The target is a metalloregulator of the ArsR/SmtB family of transcription factors, from Actinomycetes. Its site is largely helical, with hydrophobic side chains interspersed with charged ones, and the binder is a 67-residue miniprotein of three helices.

Target sequence: MDAPLHRRKAEFFKTLGHPARIRILELLSQRDHAVHELLEQIDIGPSNLSQQLAVLRRHALVVSRRHGNEVLYSLGMPEAARLLEVARSIVEHPDAAGVRLPEADADREHHRPGAPPDGRE

Starting binder sequence: MSKEKIKKFIDKLVEVLKKAAKTGDREEFEKDFFEVVDNDVPDNPQAILLSSAVFTRILEYFEKLES

The predicted pose of the binder on its target:
């Protein structure tokens, strides 16, 4: 059972990655957020969120500043916003991703008559 | 890392993700993804951390398709 190099890297990246980090980055790609706003939208505890923000801040993926009585976080790598939006779209809108498959071929029209998928596998 | 290099890296990863969504081929996605990361940002901790977060999110998508 050989594991190609990319699969071993995939397992390492899976261990390295934390689902909350991508959610934080996705939210910050849309607009700046205060910590309480991130807690409202991400299902993790405050201590865990603080740890993830610290990791992201240490690597300059996010930056923070005071704004009144709170700390406001921003995407530290603005160039990443489009990548983050594409990733979010794929995960949250799998029907849209499937619909965007190249179906310009006429064959798709013969197998998708707009009726229920009777006899379609 | 220059803004130009970051932009090219981002553009390449975007195309990998779009192809993966079209094909649904997890093995091809993993191969393509790491070819970009290894060639474009091999020693850039910021880009690697970004990539790991994005990679993990997309793997969750594939794992749902396979279950």
């Amino acid at each position: 059972m050989d594991a190609p190099l990319h699969r071993r890297k995939a397992e390492f990246f899976k261990t390295l990655g934390h689902p909350a980090r991508i959610r934080i980055l996705e939210l910050l790609s849309q607009r700046d957020h205060a910590v309480h706003e991130l807690l409202e939208q991400i299902d993790i505890g405050p201590s865990n969120l603080s740890q993830q923000l610290a990791v992201l801040r240490r690597h300059a993926l996010v930056v923070s500043r005071r704004h009144g009585n709170e700390v406001l976080y921003s995407l530290g790598m603005p160039e990443a916003a489009r990548l983050l939006e594409v990733a979010r779209s794929i995960v949250e809108h799998p029907d849209a991703a499937g619909v965007r498959l190249p179906e310009a071929d006429a064959d798709r029209e013969h197998h998708r008559p707009g009726a229920p998928p009777d006899g379609r596998e | 890392m220059s803004k130009e290099k970051i932009k090219k890296f981002i553009d390449k990863l975007v195309e990998v993700l779009k192809k993966a969504a079209k094909t649904g081929d997890r093995e091809e996605f993993e191969k393509d993804f790491f070819e970009v990361v290894d060639n474009d940002v091999p020693d850039n901790p910021q880009a690697i951390l970004l990539s790991s977060a994005v990679f993990t999110r997309i793997l969750e998508y594939f794992e749902k398709l396979e279950s």

Every structure and outcome here reflects a computed view of the interface, not a laboratory measurement. Each mutant is compared with the parent sequence, meaning the best design so far, and all substitutions are in the binder.

## Ile10→Leu and Phe34→Met

Ile10, in binder helix 1, rests on target Ala80 and Leu83, while Phe34, in helix 2, lies against target Lys9, Ala10 and Phe13. The mutant carrying Ile10→Leu and Phe34→Met is predicted to bind more weakly. Met34 keeps the same neighbors, but Leu10 shifts to target Glu79, and binder Ile6 loses its contacts. Both replacements are hydrophobic, so the cost probably lies in their shape.

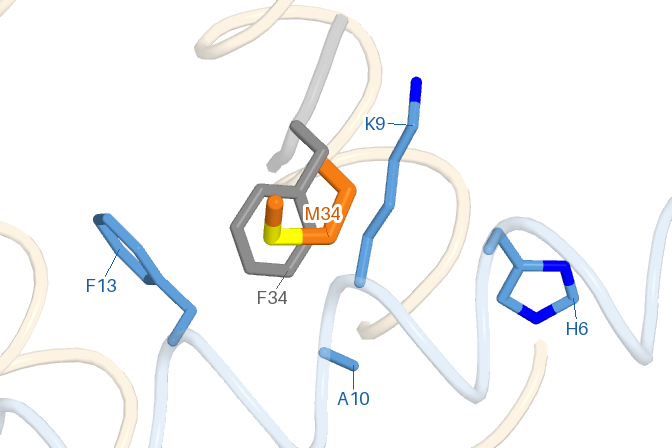
Phe34→Met beside target His6, Lys9, Ala10 and Phe13, with the old side chain gray, the new one orange and target residues blue. In every panel, a dashed line is a polar contact in that particular model; the discussion ignores those that don't recur across predictions.

## Asp11→Tyr and Ser51→Arg

Asp11 in helix 1 forms a salt bridge with target Arg82, and Ser51 in helix 3 grazes target Phe13. Together, Asp11→Tyr and Ser51→Arg are predicted to diminish binding. Arg51 reaches target Phe12, but Tyr11 finds no lasting partner, and helix 2 loses contacts with target His6 and Ala10. The new contact may be too little to repay these losses.

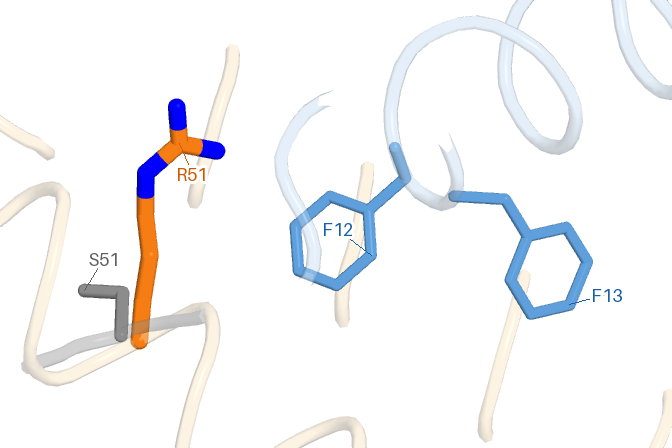
Ser51→Arg with target Phe12 and Phe13.

## Glu30→Gln and Leu49→Met

Glu30→Gln neutralizes a helix 2 residue touching target Ala10, and Leu49→Met alters a helix 3 residue set among target Arg21, Val55, Leu56, His59 and Leu61. Predicted affinity is about the same, and the parent sequence stays. Gln30 still meets Ala10, and Met49 retains its neighbors except Leu56, suggesting that flexible methionine can fill much the same space.

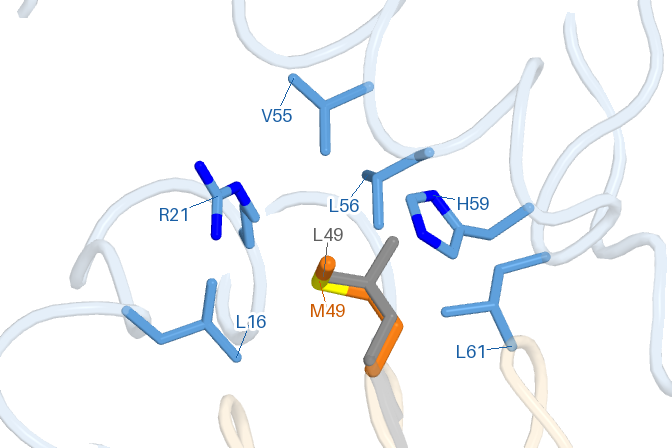
Leu49→Met among target Arg21, Val55, Leu56, His59 and Leu61.

## Thr56→Asn and Tyr61→Phe

In helix 3, Thr56 only brushes target Phe13, Lys14 and Gly17, whereas Tyr61 leans on target Ile90. The combination of Thr56→Asn and Tyr61→Phe is predicted to boost binding, and this mutant becomes the parent sequence. Asn56 makes a hydrogen bond to the backbone of target Phe13, and Phe61 stays on Ile90. The gain could come from the new bond, from a less polar ring on a hydrophobic surface, or from both.

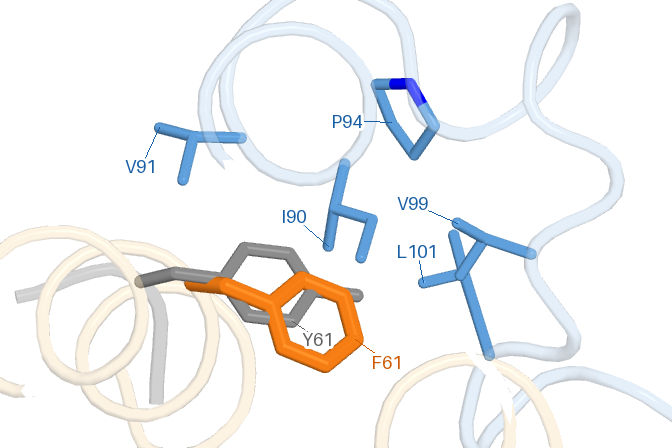
Tyr61→Phe near target Ile90, Val91, Pro94, Val99 and Leu101.

## Gly24→Arg and Ser52→Ala

Gly24→Arg adds a side chain at a loop position with no persistent target contact. Ser52→Ala removes a hydroxyl where helix 3 meets target Phe13 and Leu16. The pair is disfavored by the calculation. Arg24 gains a hydrogen bond to the backbone of target Pro94 and Ala52 keeps serine's partners, so the contacts do not explain the result. The loop may depend on backbone angles that glycine adopts most easily.

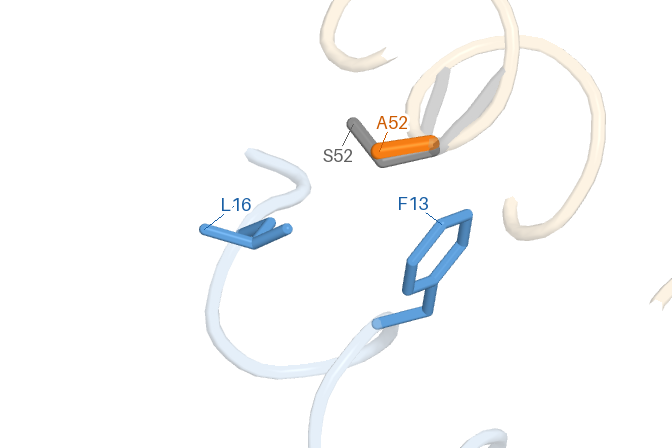
Ser52→Ala against target Phe13 and Leu16.

## Glu30→Asp and Lys31→Arg

In helix 2, Glu30 touches target Ala10 and Lys31 touches target His6. Glu30→Asp with Lys31→Arg leaves predicted binding essentially unchanged, and neither is retained. Both new residues lie against His6, and binder Glu27 gains a salt bridge to target Arg7. With the charges preserved, this region seems tolerant of changes in side-chain length.

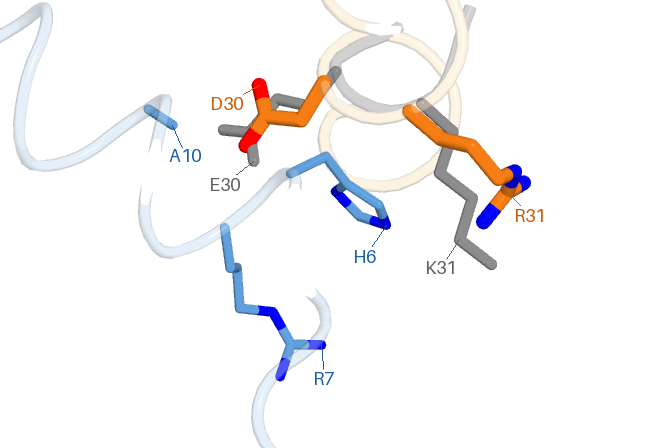
Glu30→Asp and Lys31→Arg with target His6, Arg7 and Ala10.

## Ser52→Ala and Ala53→Leu

Ser52→Ala, facing target Phe13 and Leu16, now comes with Ala53→Leu, where the original methyl group scarcely reaches target Ile22 and Leu25. This mutant is predicted to bind more tightly and takes over as the parent sequence. Leu53 settles against target Arg21 and Ile22, Ala52 holds its place, and binder Ser51 closes on target Phe13.

Leucine plausibly fills space that alanine leaves open. Ser52→Ala has now appeared on the same background with opposite outcomes, so its partner substitution matters, although its own contribution remains unresolved.

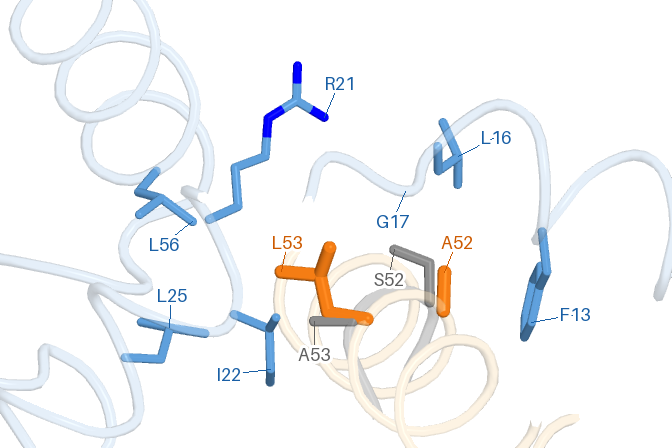
Ala53→Leu and Ser52→Ala with target Phe13, Leu16, Arg21, Ile22 and Leu25.

## Asp11→Asn and Phe61→Val

Asp11→Asn removes the charge paired with target Arg82, and Phe61→Val replaces a ring lying on target Ile90 and Val99. Predicted affinity is far lower. Asn11 has no stable contact, and Val61 touches target Val91 in place of the ring's partners. Valine is probably too short to span that hydrophobic patch, and the broken salt bridge may add to the cost, as it may with Tyr11.

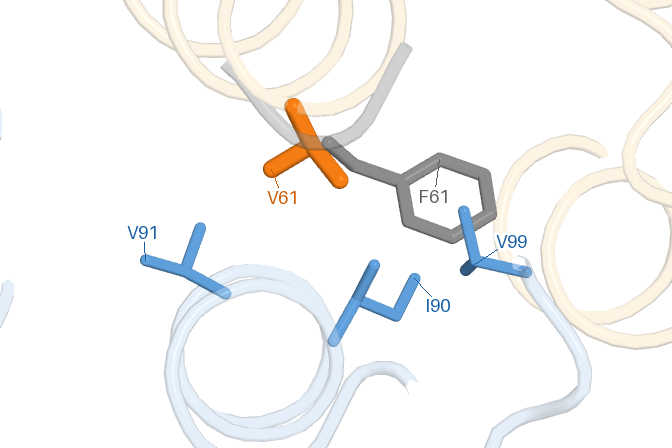
Phe61→Val beside target Ile90, Val91 and Val99.

## Phe34→Trp and Phe55→Trp

Binder Phe34 and Phe55 converge from helices 2 and 3 on target Ala10 and Phe13, with Phe34 also meeting target His6 and Lys9. Enlarging both, through Phe34→Trp and Phe55→Trp, is predicted to destabilize the complex. The tryptophans keep these partners, but binder Asp38 stops resting on target Lys9 and forms a hydrogen bond to His6. The larger rings may disturb a fit that already suits phenylalanine.

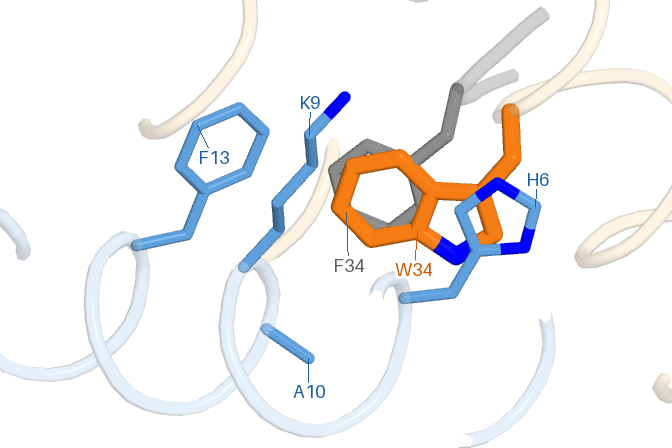
Phe34→Trp with target His6, Lys9, Ala10 and Phe13.

## Asp38→Glu and Ala52→Ser

Asp38→Glu lengthens the helix 2 acid paired with target Lys9, while Ala52→Ser restores the hydroxyl beside target Phe13 and Leu16. The calculation disfavors this mutant. The salt bridge and the contacts of residue 52 survive, but binder Ile10, Phe33 and Phe34 lose target Ala80, Phe13 and His6, respectively. A longer acid might shift the helices, or serine might suit its nonpolar surroundings less well than alanine.

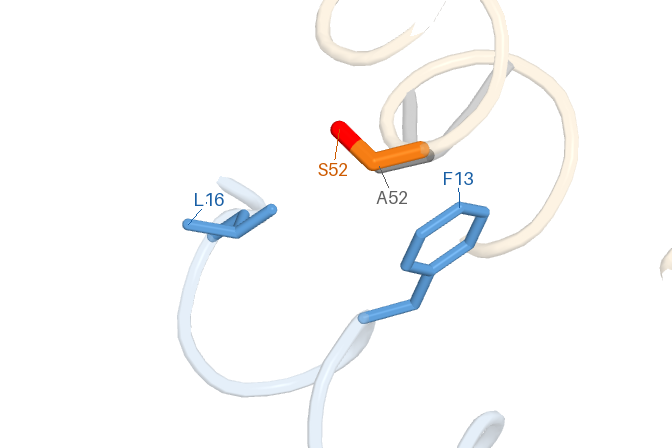
Ala52→Ser next to target Phe13 and Leu16.

## Leu17→Glu and Pro45→Phe

Leu17 in helix 1 nestles against target Val86, Ala87 and Ile90, and Pro45, early in helix 3, skims target His59. Leu17→Glu with Pro45→Phe is predicted to diminish binding sharply. Phe45 reaches target Phe12, Leu16 and His59, but Glu17 sits among target Leu83, Val86 and Ala87. Shielding a carboxylate from water without a countercharge is costly and is a likely cause, though the loss of proline may also matter.

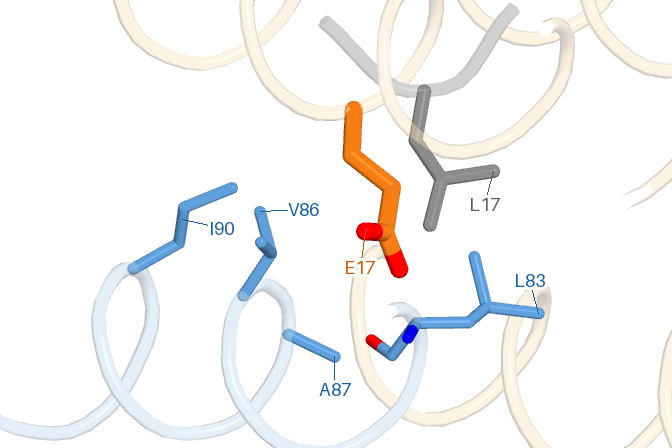
Leu17→Glu among target Leu83, Val86, Ala87 and Ile90.

## Glu30→Asp and Glu35→Thr

Glu30→Asp and Glu35→Thr both lie in helix 2, where Glu30 now only grazes target Ala10 and Glu35 has no regular partner. The calculation shows no real preference, so the parent sequence stands. Asp30 lightly touches target His6 and Ala10, and Thr35 brushes His6. Both positions appear too peripheral to have much influence.

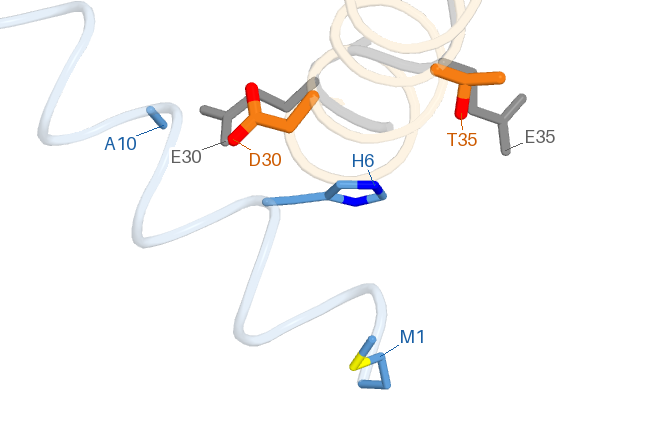
Glu30→Asp and Glu35→Thr near target Met1, His6 and Ala10.

## Gln46→Phe and Ala52→Leu

Gln46 in helix 3 fits against target His59, Ala60, Leu61 and Met77 and forms a hydrogen bond to the Ala60 backbone. Binder Ala52 faces target Phe13 and Leu16. With Gln46→Phe and Ala52→Leu, the mutant is predicted to bind much more weakly. Phe46 loses His59 and the hydrogen bond, and although Leu52 keeps alanine's partners, helix 1 gives up contacts with target Glu79 and Leu83. The missing bond and crowding at position 52 are both plausible causes.

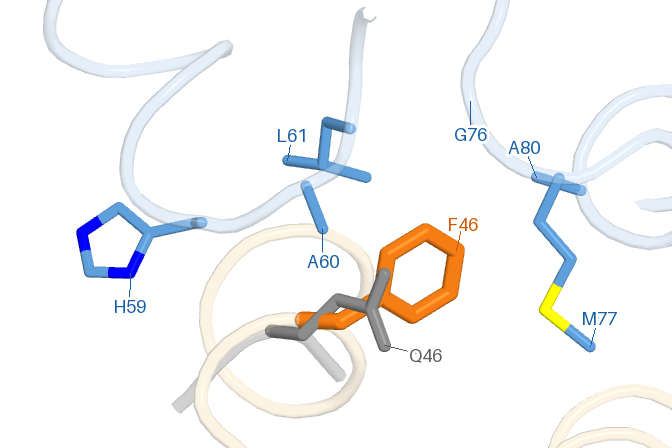
Gln46→Phe with target His59, Ala60, Leu61 and Met77.

## Pro45→His and Leu65→Phe

Pro45→His and Leu65→Phe alter opposite ends of helix 3, where proline just reaches target His59 and leucine rests on target Leu101. They are predicted to destabilize the complex greatly. His45 makes fuller contact with His59 and Phe65 stays on Leu101, yet binder Ile10, Phe33 and Asp38 lose packing elsewhere. Both mutants lacking Pro45 fare badly, hinting that proline helps define the start of the helix, although neither tests it alone.

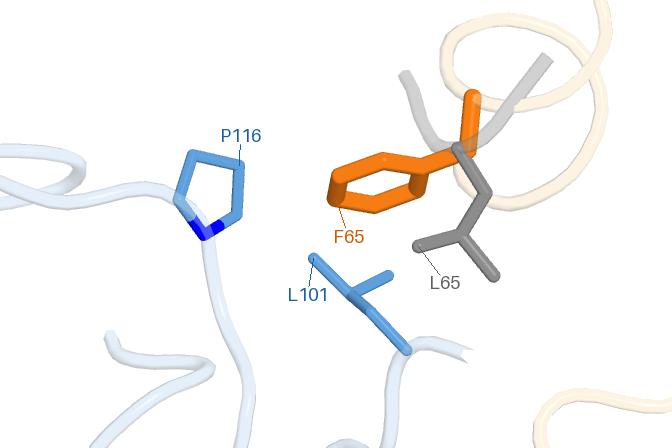
Leu65→Phe beside target Leu101 and Pro116.

## Gln46→Leu and Asn56→Trp

Gln46→Leu and Asn56→Trp replace the amides that bond to the target backbone at Ala60 and Phe13, respectively. The result is strongly disfavored by the calculation. Leu46 still touches target His59, Ala60 and Met77, and Trp56 lies on target Gly17, but the hydrogen bonds are gone. Nonpolar bulk seems a poor substitute for a directed polar interaction at one or both sites.

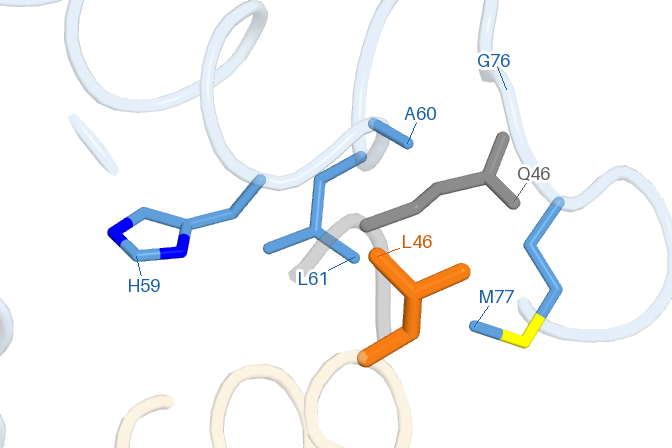
Gln46→Leu among target His59, Ala60, Leu61, Gly76 and Met77.

## Ala21→Met and Thr23→Met

Near the end of helix 1, Ala21 abuts target Ile90, while Thr23 makes no consistent contact. Predicted affinity is much lower with Ala21→Met and Thr23→Met. Met21 keeps Ile90 and adds target Val99, Met23 remains unengaged, and binder Ile10 loses target Glu79 and Ala80. Extra bulk at one end of the helix may lever the rest out of position.

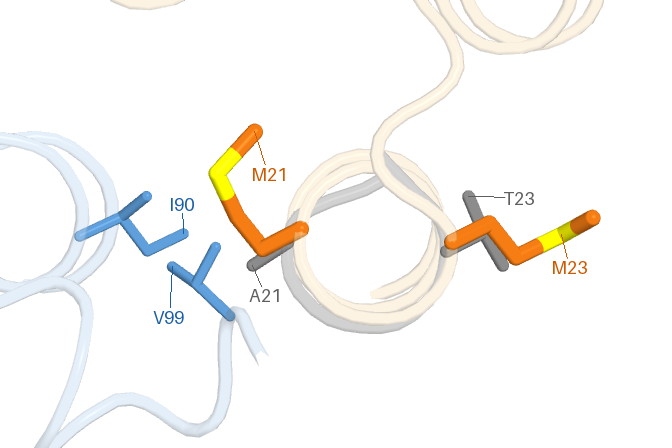
Ala21→Met and Thr23→Met with target Ile90 and Val99.

## Leu13→Ser and Glu35→Gln

Leu13→Ser shrinks a helix 1 residue touching target Leu83, and Glu35→Gln neutralizes a helix 2 residue without a steady partner. Predicted binding hardly changes, and the parent sequence is kept. Ser13 still meets Leu83, Gln35 stays free, and binder Leu50 gains target Leu84. The interface apparently depends little on a large hydrophobic side chain at position 13.

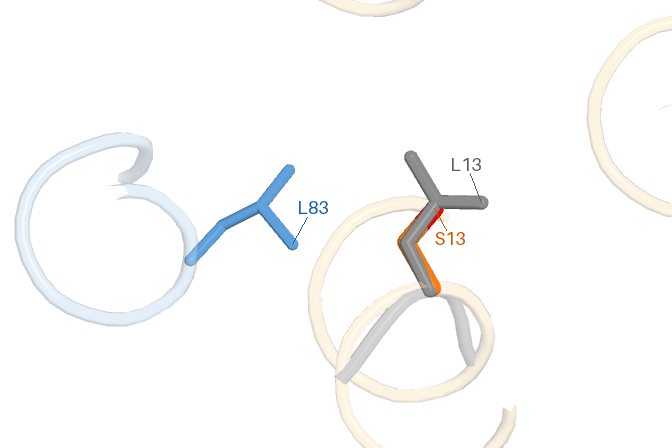
Leu13→Ser beside target Leu83.

## What the target wants from a binder

The best design overall carries Thr56→Asn and Tyr61→Phe together with Ser52→Ala and Ala53→Leu, all in helix 3. Its predicted affinity is far higher than that of the starting binder, and its interface is modelled with confidence.

Final binder sequence: MSKEKIKKFIDKLVEVLKKAAKTGDREEFEKDFFEVVDNDVPDNPQAILLSALVFNRILEFFEKLES

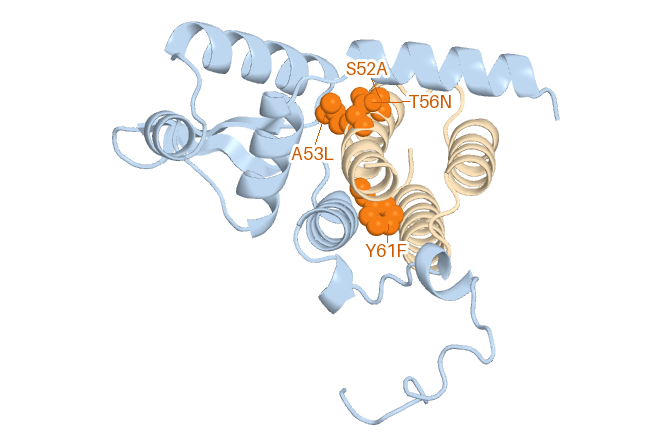
The final complex, with the target pale blue, the binder pale orange and side chains that differ from the start as orange spheres.

Because the substitutions come in pairs, preferences at single positions are inferences. The predictions favor a helix 3 whose nonpolar side chains match the available space: alanine at 52 against target Phe13 and Leu16, leucine at 53 against target Arg21 and Ile22, and phenylalanine at 61 across target Ile90 and Val99. They also favor amides at binder positions 46 and 56, which bond to the target backbone.

Around these, the favored design keeps binder Phe34 and Phe55 on target Ala10 and Phe13, and binder Ile10, Leu17 and a small Ala21 along the target helix running from Glu79 to Ile90. Binder Asp11 and Asp38 complement target Arg82 and Lys9. Binder positions 13, 30, 31, 35 and 49 appear to tolerate the substitutions tried.

The predictions argue against a charge at binder position 17, extra bulk at 21, 34, 52 or 55, a short side chain at 61, and the loss of the acid at 11 or the backbone-bonding amides. Gly24 and Pro45 also seem best preserved. Added contacts alone are a poor guide, since several mutants gain them locally while loosening the modelled fit elsewhere.